Student: The target is a DUF1641 domain-containing protein from Nocardiopsaceae.

Target sequence: MSSSSDGSTDGTTPAPDAPDHVKRTAIDLIEAYADRNRQELDEVVPRAADDVEAVTSELKVIAAFLGRRVQQTGVVWKPADSREAVARMVAEMLPPELEFAVSTAWEAHSVGEEEAAERFTRGDPMVYVHMLAAFGAAIGLAVYKRAELLSTLRQVTGLSE

Starting minibinder sequence: SEEDEEERERLEARMKRFEEIREDIIETIERLKSRLGKPEDDDPGDGNDEGSRKFLKNLFKAKRKLDKLIEEIEEELEELD

Computed backbone of the complex, before any changes:
Amino acid sequence: MSSSSDGSTDGTTPAPDAPDHVKRTAIDLIEAYADRNRQELDEVVPRAADDVEAVTSELKVIAAFLGRRVQQTGVVWKPADSREAVARMVAEMLPPELEFAVSTAWEAHSVGEEEAAERFTRGDPMVYVHMLAAFGAAIGLAVYKRAELLSTLRQVTGLSE
Amino acid sequence: SEEDEEERERLEARMKRFEEIREDIIETIERLKSRLGKPEDDDPGDGNDEGSRKFLKNLFKAKRKLDKLIEEIEEELEELD
């Protein structure tokens, strides 16, 4: 019997990959933050809002990949670096009312103040989208040059076209 | 005019969001000050005390910026009547 050995890991299909438009939206969000391009962000946000849960999930997948790359490269990246990088990006990219919500929720989460983090989101799931996109851009640019980051993300997510 | 009334509604909605965020900041400041200010809260397992104190500082900074933005909106609303 072969080991396809408990091919259960192979026979167990994880949730299907996100649709291409979700992958594209997640990458476009990260690109907008990496380029500090407010106009591009404003154009992508409505697409993210139309599929907020799927886009959030894809951003988490991307962030996990980038977090592993930071560990693999030996780049020194402390939790405080994440807090400061996200705060700086959202201050530059978002209108103040959304900036305050995103940056305070992110920082609260980063220091384990989860009740405060939930308080600052006020039930708006786009707060998480912005956190994750800004975080992905920040850690991605710590490891990759900008053009390399975007091509890597398209490759890793399996985006066809 | 209708344009002034639309602008007033937009400014009022923005100020309401700022006031809600301000309330959340104040509540969070008060909870953090209570927890971090206690002398017996030097538990080593709570290794984020330094991060939480920095968070508290940043909350005060955020509150000051927010107060200024609210004041600016109040001035804009006075100009519209």
């Amino acid at each position: 019997m072969s080991s396809s050995s408990d091919g259960s890991t192979d026979g167990t299909t994880p949730a299907p990959d996100a649709p291409d438009h979700v992958k594209r939206t997640a990458i476009d969000l990260i690109e907008a933050y990496a380029d500090r391009n407010r106009q591009e962000l404003d154009e992508v946000v409505p697409r993210a809002a139309d599929d907020v849960e799927a886009v959030t999930s894809e951003l988490k997948v991307i962030a996990a990949f980038l977090g592993r790359r930071v560990q693999q490269t030996g780049v020194v990246w402390k939790p405080a670096d994440s807090r400061e990088a996200v705060a700086r990006m959202v201050a530059e990219m978002l209108p103040p009312e959304l900036e305050f919500a995103v940056s305070t929720a992110w920082e609260a989460h980063s220091v384990g103040e989860e009740e405060a983090a939930e308080r600052f989101t006020r039930g708006d799931p786009m707060v998480y989208v912005h956190m994750l996109a800004a975080f992905g851009a920040a850690i991605g640019l710590a490891v990759y040059k900008r053009a390399e980051l975007l091509s890597t993300l398209r490759q890793v997510t399996g985006l066809s076209e | 005019s209708e344009e002034d009334e639309e602008e007033r509604e937009r400014l009022e909605a923005r100020m309401k969001r700022f006031e809600e965020i301000r309330e959340d900041i104040i509540e969070t400041i008060e909870r953090l000050k209570s927890r971090l200010g206690k002398p017996e809260d030097d538990d080593p397992g709570d290794g984020n005390d330094e991060g939480s104190r920095k968070f508290l500082k940043n909350l005060f900074k955020a509150k000051r910026k927010l107060d200024k933005l609210i004041e600016e909106i109040e001035e804009e609303l006075e100009e519209l009547d």

Tutor: All structures and effects discussed here come from computation, not from experiment.

Student: What happens if the binder's Asn48 and Gly51 both change to Phe?

Tutor: The pair is predicted to diminish binding greatly. Phe51, on the binder's second helix, rests against the target's Val111, which glycine only grazed, while loop residue 48 loses its faint touch there. The binder's Glu27 also stops leaning on the target's Arg119. The bulky rings may shift the binder, but neither can be blamed alone.

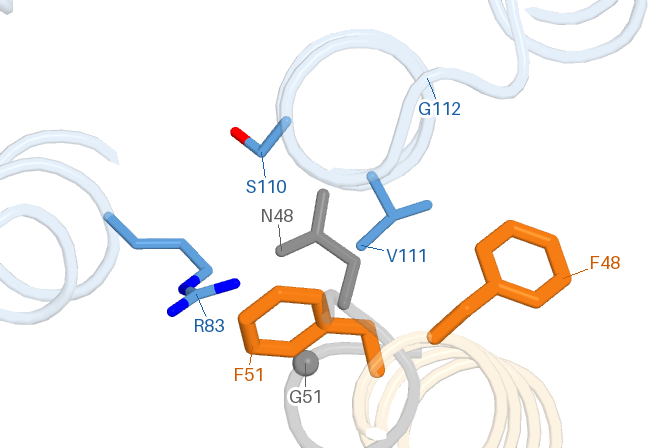
Gly51 to Phe and Asn48 to Phe near the target's Arg83 and Val111, with old side chains gray, new ones orange and target residues blue. These views use one predicted model apiece and draw its polar contacts as dashes; the text counts only contacts that most of the models share.

Student: What about Ser52 to Leu with Lys65 to Leu, both on the second helix?

Tutor: Computed binding goes down sharply. Leu52 lies against the target's Val111, where serine brushed Val111 and Glu113, and Leu65 meets the target's Phe100 as lysine did. The binder's Glu27 again loses its close fit with Arg119. These small differences do not explain so large a drop.

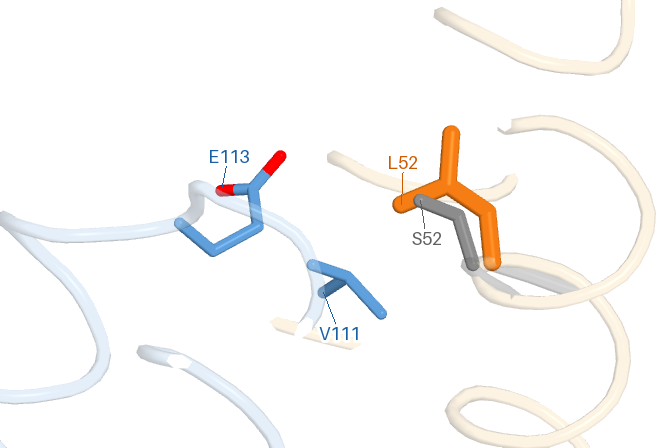
Ser52 to Leu beside the target's Val111 and Glu113.

Student: On the first helix, how do Glu27 to His and Thr28 to Lys fare?

Tutor: The predicted effect is strongly negative, and the binder can no longer be placed reliably. Glu27 formed a salt bridge with the target's Arg119, while Thr28 hydrogen-bonded to it and touched the target's Phe120. Removing an acid and adding a positive charge beside that arginine plausibly turns attraction into repulsion.

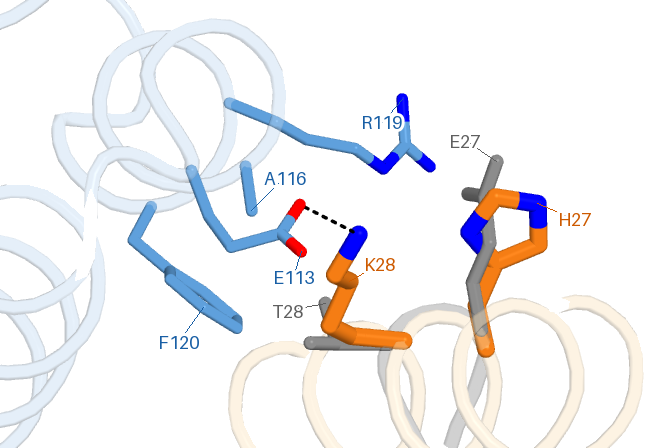
Thr28 to Lys and Glu27 to His near the target's Arg119 and Phe120.

Student: And Ile21 to Trp, on the same helix?

Tutor: It is predicted to be harmful. Isoleucine sat against the target's Glu97 and Phe100, and tryptophan also reaches Ala101 and Arg122. However, the binder's Phe18, Glu20 and Asp24 lose close contact with the target's Pro96, Arg122 and Arg119, respectively. The double ring may gain its reach by displacing its neighbors.

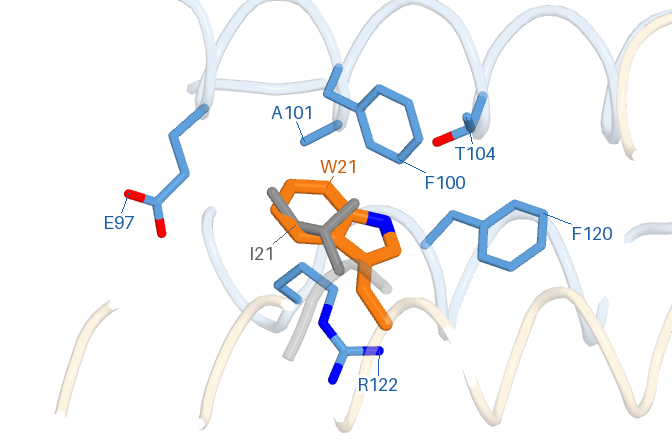
Ile21 to Trp among the target's Glu97, Phe100, Ala101 and Arg122.

Student: What does Ala62 to Leu do on the second helix?

Tutor: Computed binding goes down. Alanine fitted against the target's Phe100, whereas leucine only skims Phe100 and Thr104. A branched, nonpolar side chain seems a poor match for this spot, where the target also presents polar groups.

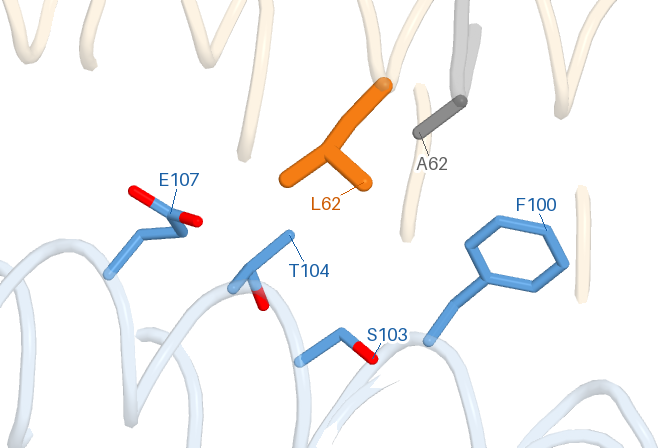
Ala62 to Leu by the target's Phe100, Ser103, Thr104 and Glu107.

Student: Suppose the first helix takes Ile21 to Leu and Leu32 to Ala.

Tutor: That is predicted to be very harmful, leaving no trustworthy model of the complex. Ile21 lay against the target's Glu97 and Phe100, and Leu32 against its Glu113. Different branching at one site and a shorter side chain at the other could loosen the helix, though their shares cannot be separated.

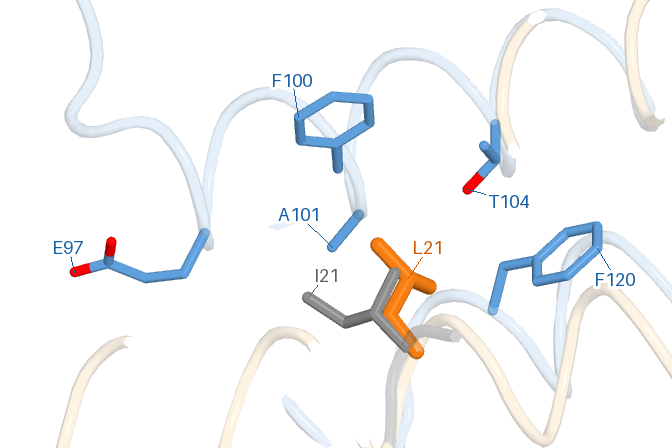
Ile21 to Leu near the target's Glu97 and Phe100.

Student: How about Phe18 to His with Asp24 to Phe, also on the first helix?

Tutor: Computed binding falls steeply, and the binder's position is again uncertain. Phe18 covered the target's Pro96 and Glu97. Asp24 nestled against the target's Arg119 and Phe120 and paired with the charge of Arg122. The design probably gives up both a hydrophobic contact and a well-placed acid.

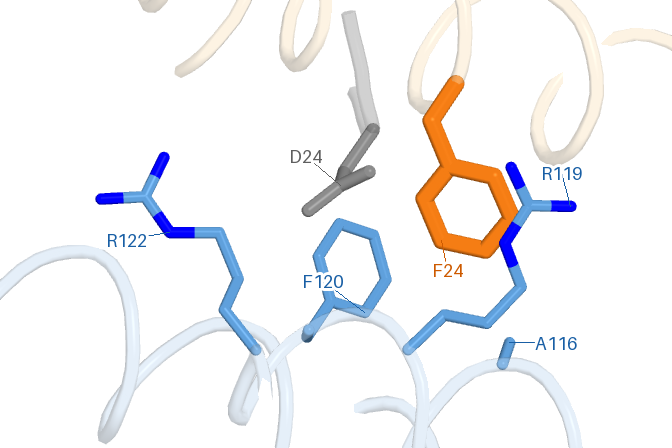
Asp24 to Phe beside the target's Arg119, Phe120 and Arg122.

Student: What comes of Ala62 to Lys?

Tutor: It is predicted to boost binding, and this design becomes the parent sequence. Lysine keeps alanine's contact with the target's Phe100 and adds contact with Thr104, a hydrogen bond to Ser103 and a salt bridge with Glu107, although the binder's Asn58 loses its hydrogen bond to Glu107. Unlike leucine, lysine can lay a slender chain along the ring and offer a charged tip to polar partners, which likely explains the difference.

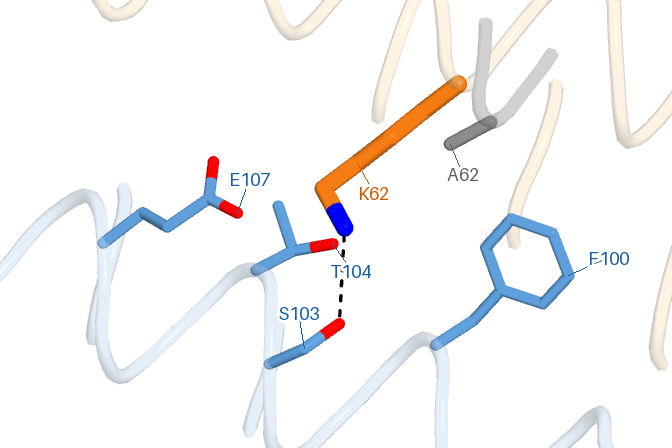
Ala62 to Lys among the target's Phe100, Ser103, Thr104 and Glu107.

Student: What if that parent sequence takes Ala13 to Tyr, Ile21 to Tyr and Leu66 to Ala?

Tutor: The predicted effect is positive, so all three are carried forward. On the first helix, Tyr13 just reaches the target's Glu97. Tyr21 retains isoleucine's contacts, adds the target's Ala101 and hydrogen-bonds to the backbone of Glu97. On the second helix, Ala66 largely gives up leucine's hold on the target's Phe100. The binder's Phe18 and Ile25 now meet that ring, while Leu69 leaves it. Tyrosine's hydroxyl may help at 21, but no change is isolated.

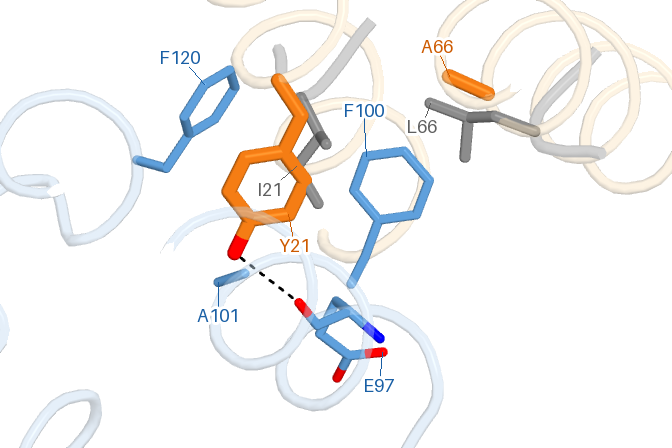
Ile21 to Tyr and Leu66 to Ala around the target's Glu97, Phe100 and Ala101.

Student: And Asn48 to Arg together with Asn58 to Arg?

Tutor: They are predicted to be harmless but no help, so the parent sequence stays. Loop residue 48 has no lasting partner either way. Asn58 only brushed the target's Glu107, whereas Arg58 forms a salt bridge with it but also presses against the target's positive Arg83. Attraction and repulsion may cancel.

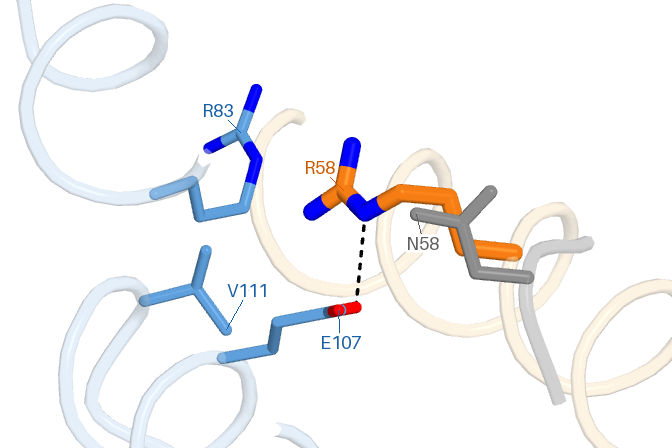
Asn58 to Arg near the target's Arg83 and Glu107.

Student: What follows from Ile25 to Asn and Ala66 to Val?

Tutor: Computed binding goes up, and both changes enter the parent sequence. Asn25 keeps isoleucine's contact with the target's Phe120 but releases Phe100, which Val66 meets more fully than alanine did. The binder's Tyr21 moves from the target's Glu97 to Thr104, hydrogen-bonding there, and the binder's Arg14 settles against Glu97. The pair may let both helices sit better around Phe100.

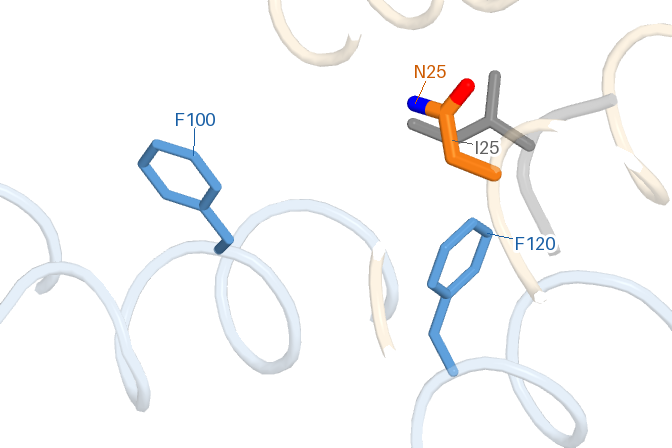
Ile25 to Asn beside the target's Phe100 and Phe120.

Student: How does a design with Arg35 to Tyr, Ser52 to Glu and Val66 to Trp compare?

Tutor: It is predicted to diminish binding severely. Tyr35, on the first helix, forfeits arginine's salt bridge with the target's Glu113. Ser52 hydrogen-bonded to that same glutamate, and Glu52 puts a negative charge beside it while touching the target's Val111. Trp66 still meets Phe100, but the binder's Arg14 and Phe18 slip from Glu97. Stripping Glu113 of its partners is a likely cause, and tryptophan's bulk may contribute.

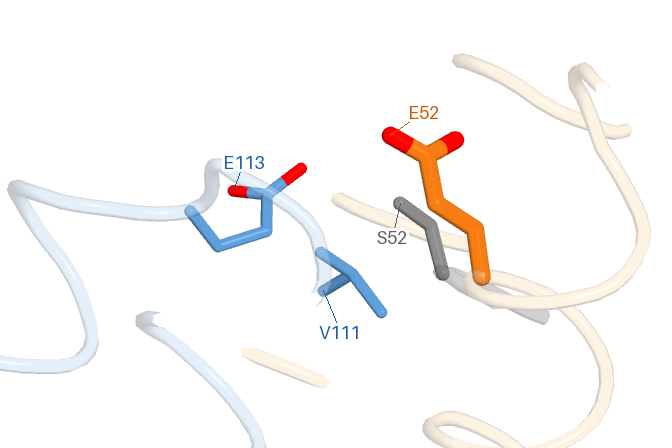
Ser52 to Glu next to the target's Val111 and Glu113.

Student: What about Arg17 to Gln with Tyr21 to Ser, both on the first helix?

Tutor: The predicted effect is negative. Gln17 touches the target's Glu97 as arginine did. Ser21 reaches only the target's Phe100, losing tyrosine's contacts with Ala101, Thr104 and Phe120, hydrogen bond included. The binder's Lys62 also switches its salt bridge from the target's Glu99, its partner in the current parent sequence, to Glu107. The missing ring seems the likelier cause.

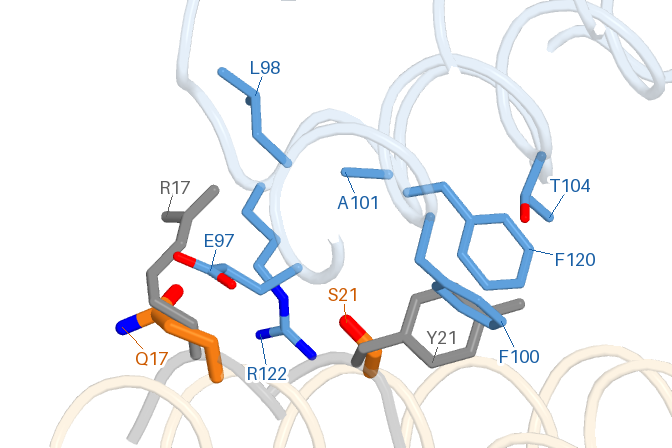
Tyr21 to Ser and Arg17 to Gln near the target's Glu97, Phe100, Thr104 and Phe120.

Student: What does Gly51 to Met do?

Tutor: Computed binding is essentially unchanged, and the change is not kept. Methionine lies against the target's Val111, which glycine scarcely reached. A flexible side chain evidently fits, but covering Val111 seems to earn little.

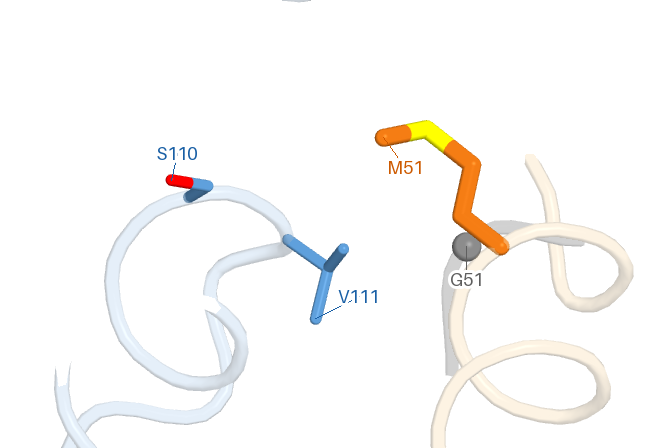
Gly51 to Met by the target's Ser110 and Val111.

Student: And Tyr21 to Ser with Gly45 to Tyr?

Tutor: This is predicted to be harmful. Loop residue 45 finds no stable target partner before or after. Ser21 again retains only Phe100, and the binder's Lys62 trades the target's Glu99 for Thr104. Both serine designs lose ground, which suggests that Tyr21 matters, although serine never appears alone.

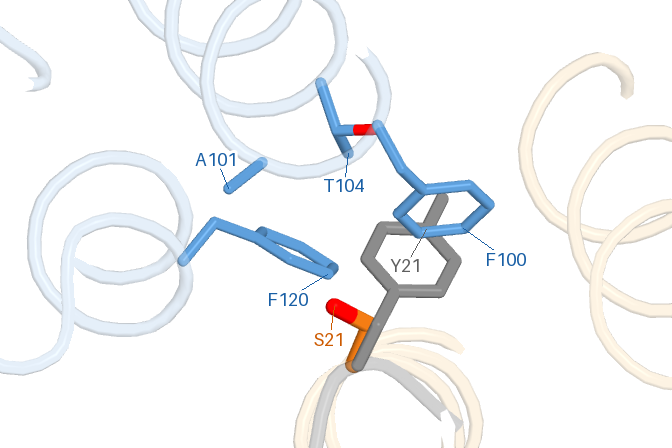
Tyr21 to Ser facing the target's Phe100, Ala101, Thr104 and Phe120.

Student: Which design is best overall?

Tutor: The one carrying Ala13 to Tyr, Ile21 to Tyr, Ile25 to Asn, Ala62 to Lys and Leu66 to Val. It is predicted to bind far better than the starting design, with a confidently modelled interface.

Final sequence: SEEDEEERERLEYRMKRFEEYREDNIETIERLKSRLGKPEDDDPGDGNDEGSRKFLKNLFKKKRKVDKLIEEIEEELEELD

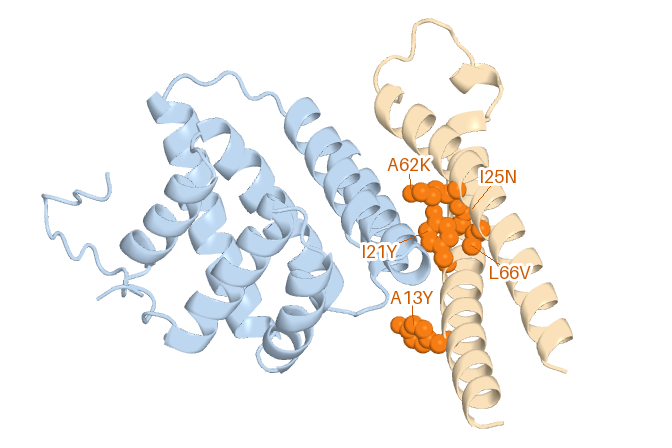
The final complex, with the target pale blue, the binder pale orange and side chains that differ from the start as orange spheres.

Student: So what does this target want from a binder?

Tutor: The predictions favor well-fitted cover for its Phe100 and Phe120. The binder's Phe18, Val66, Leu69 and Lys65 surround the first, Asn25, Thr28 and Leu59 meet the second, and Tyr21 spans both while hydrogen-bonding to the target's Thr104. Binder Phe55 covers the stretch around the target's Ala108 and Val111. Position 62 favors lysine, which touches Phe100 and reaches a target glutamate.

They also favor matching charges: binder acids at 20, 23, 24 and 27 facing the target's Arg122 and Arg119, binder arginines at 14, 31 and 35 facing its Glu97, Glu115 and Glu113, and a hydrogen-bonding serine at 52.

They argue against tryptophan or serine at binder position 21, leucine at 62, and new like charges beside the target's Arg119 or Glu113. Extra bulk near its Val111, or in the binder's loop, brings no predicted gain.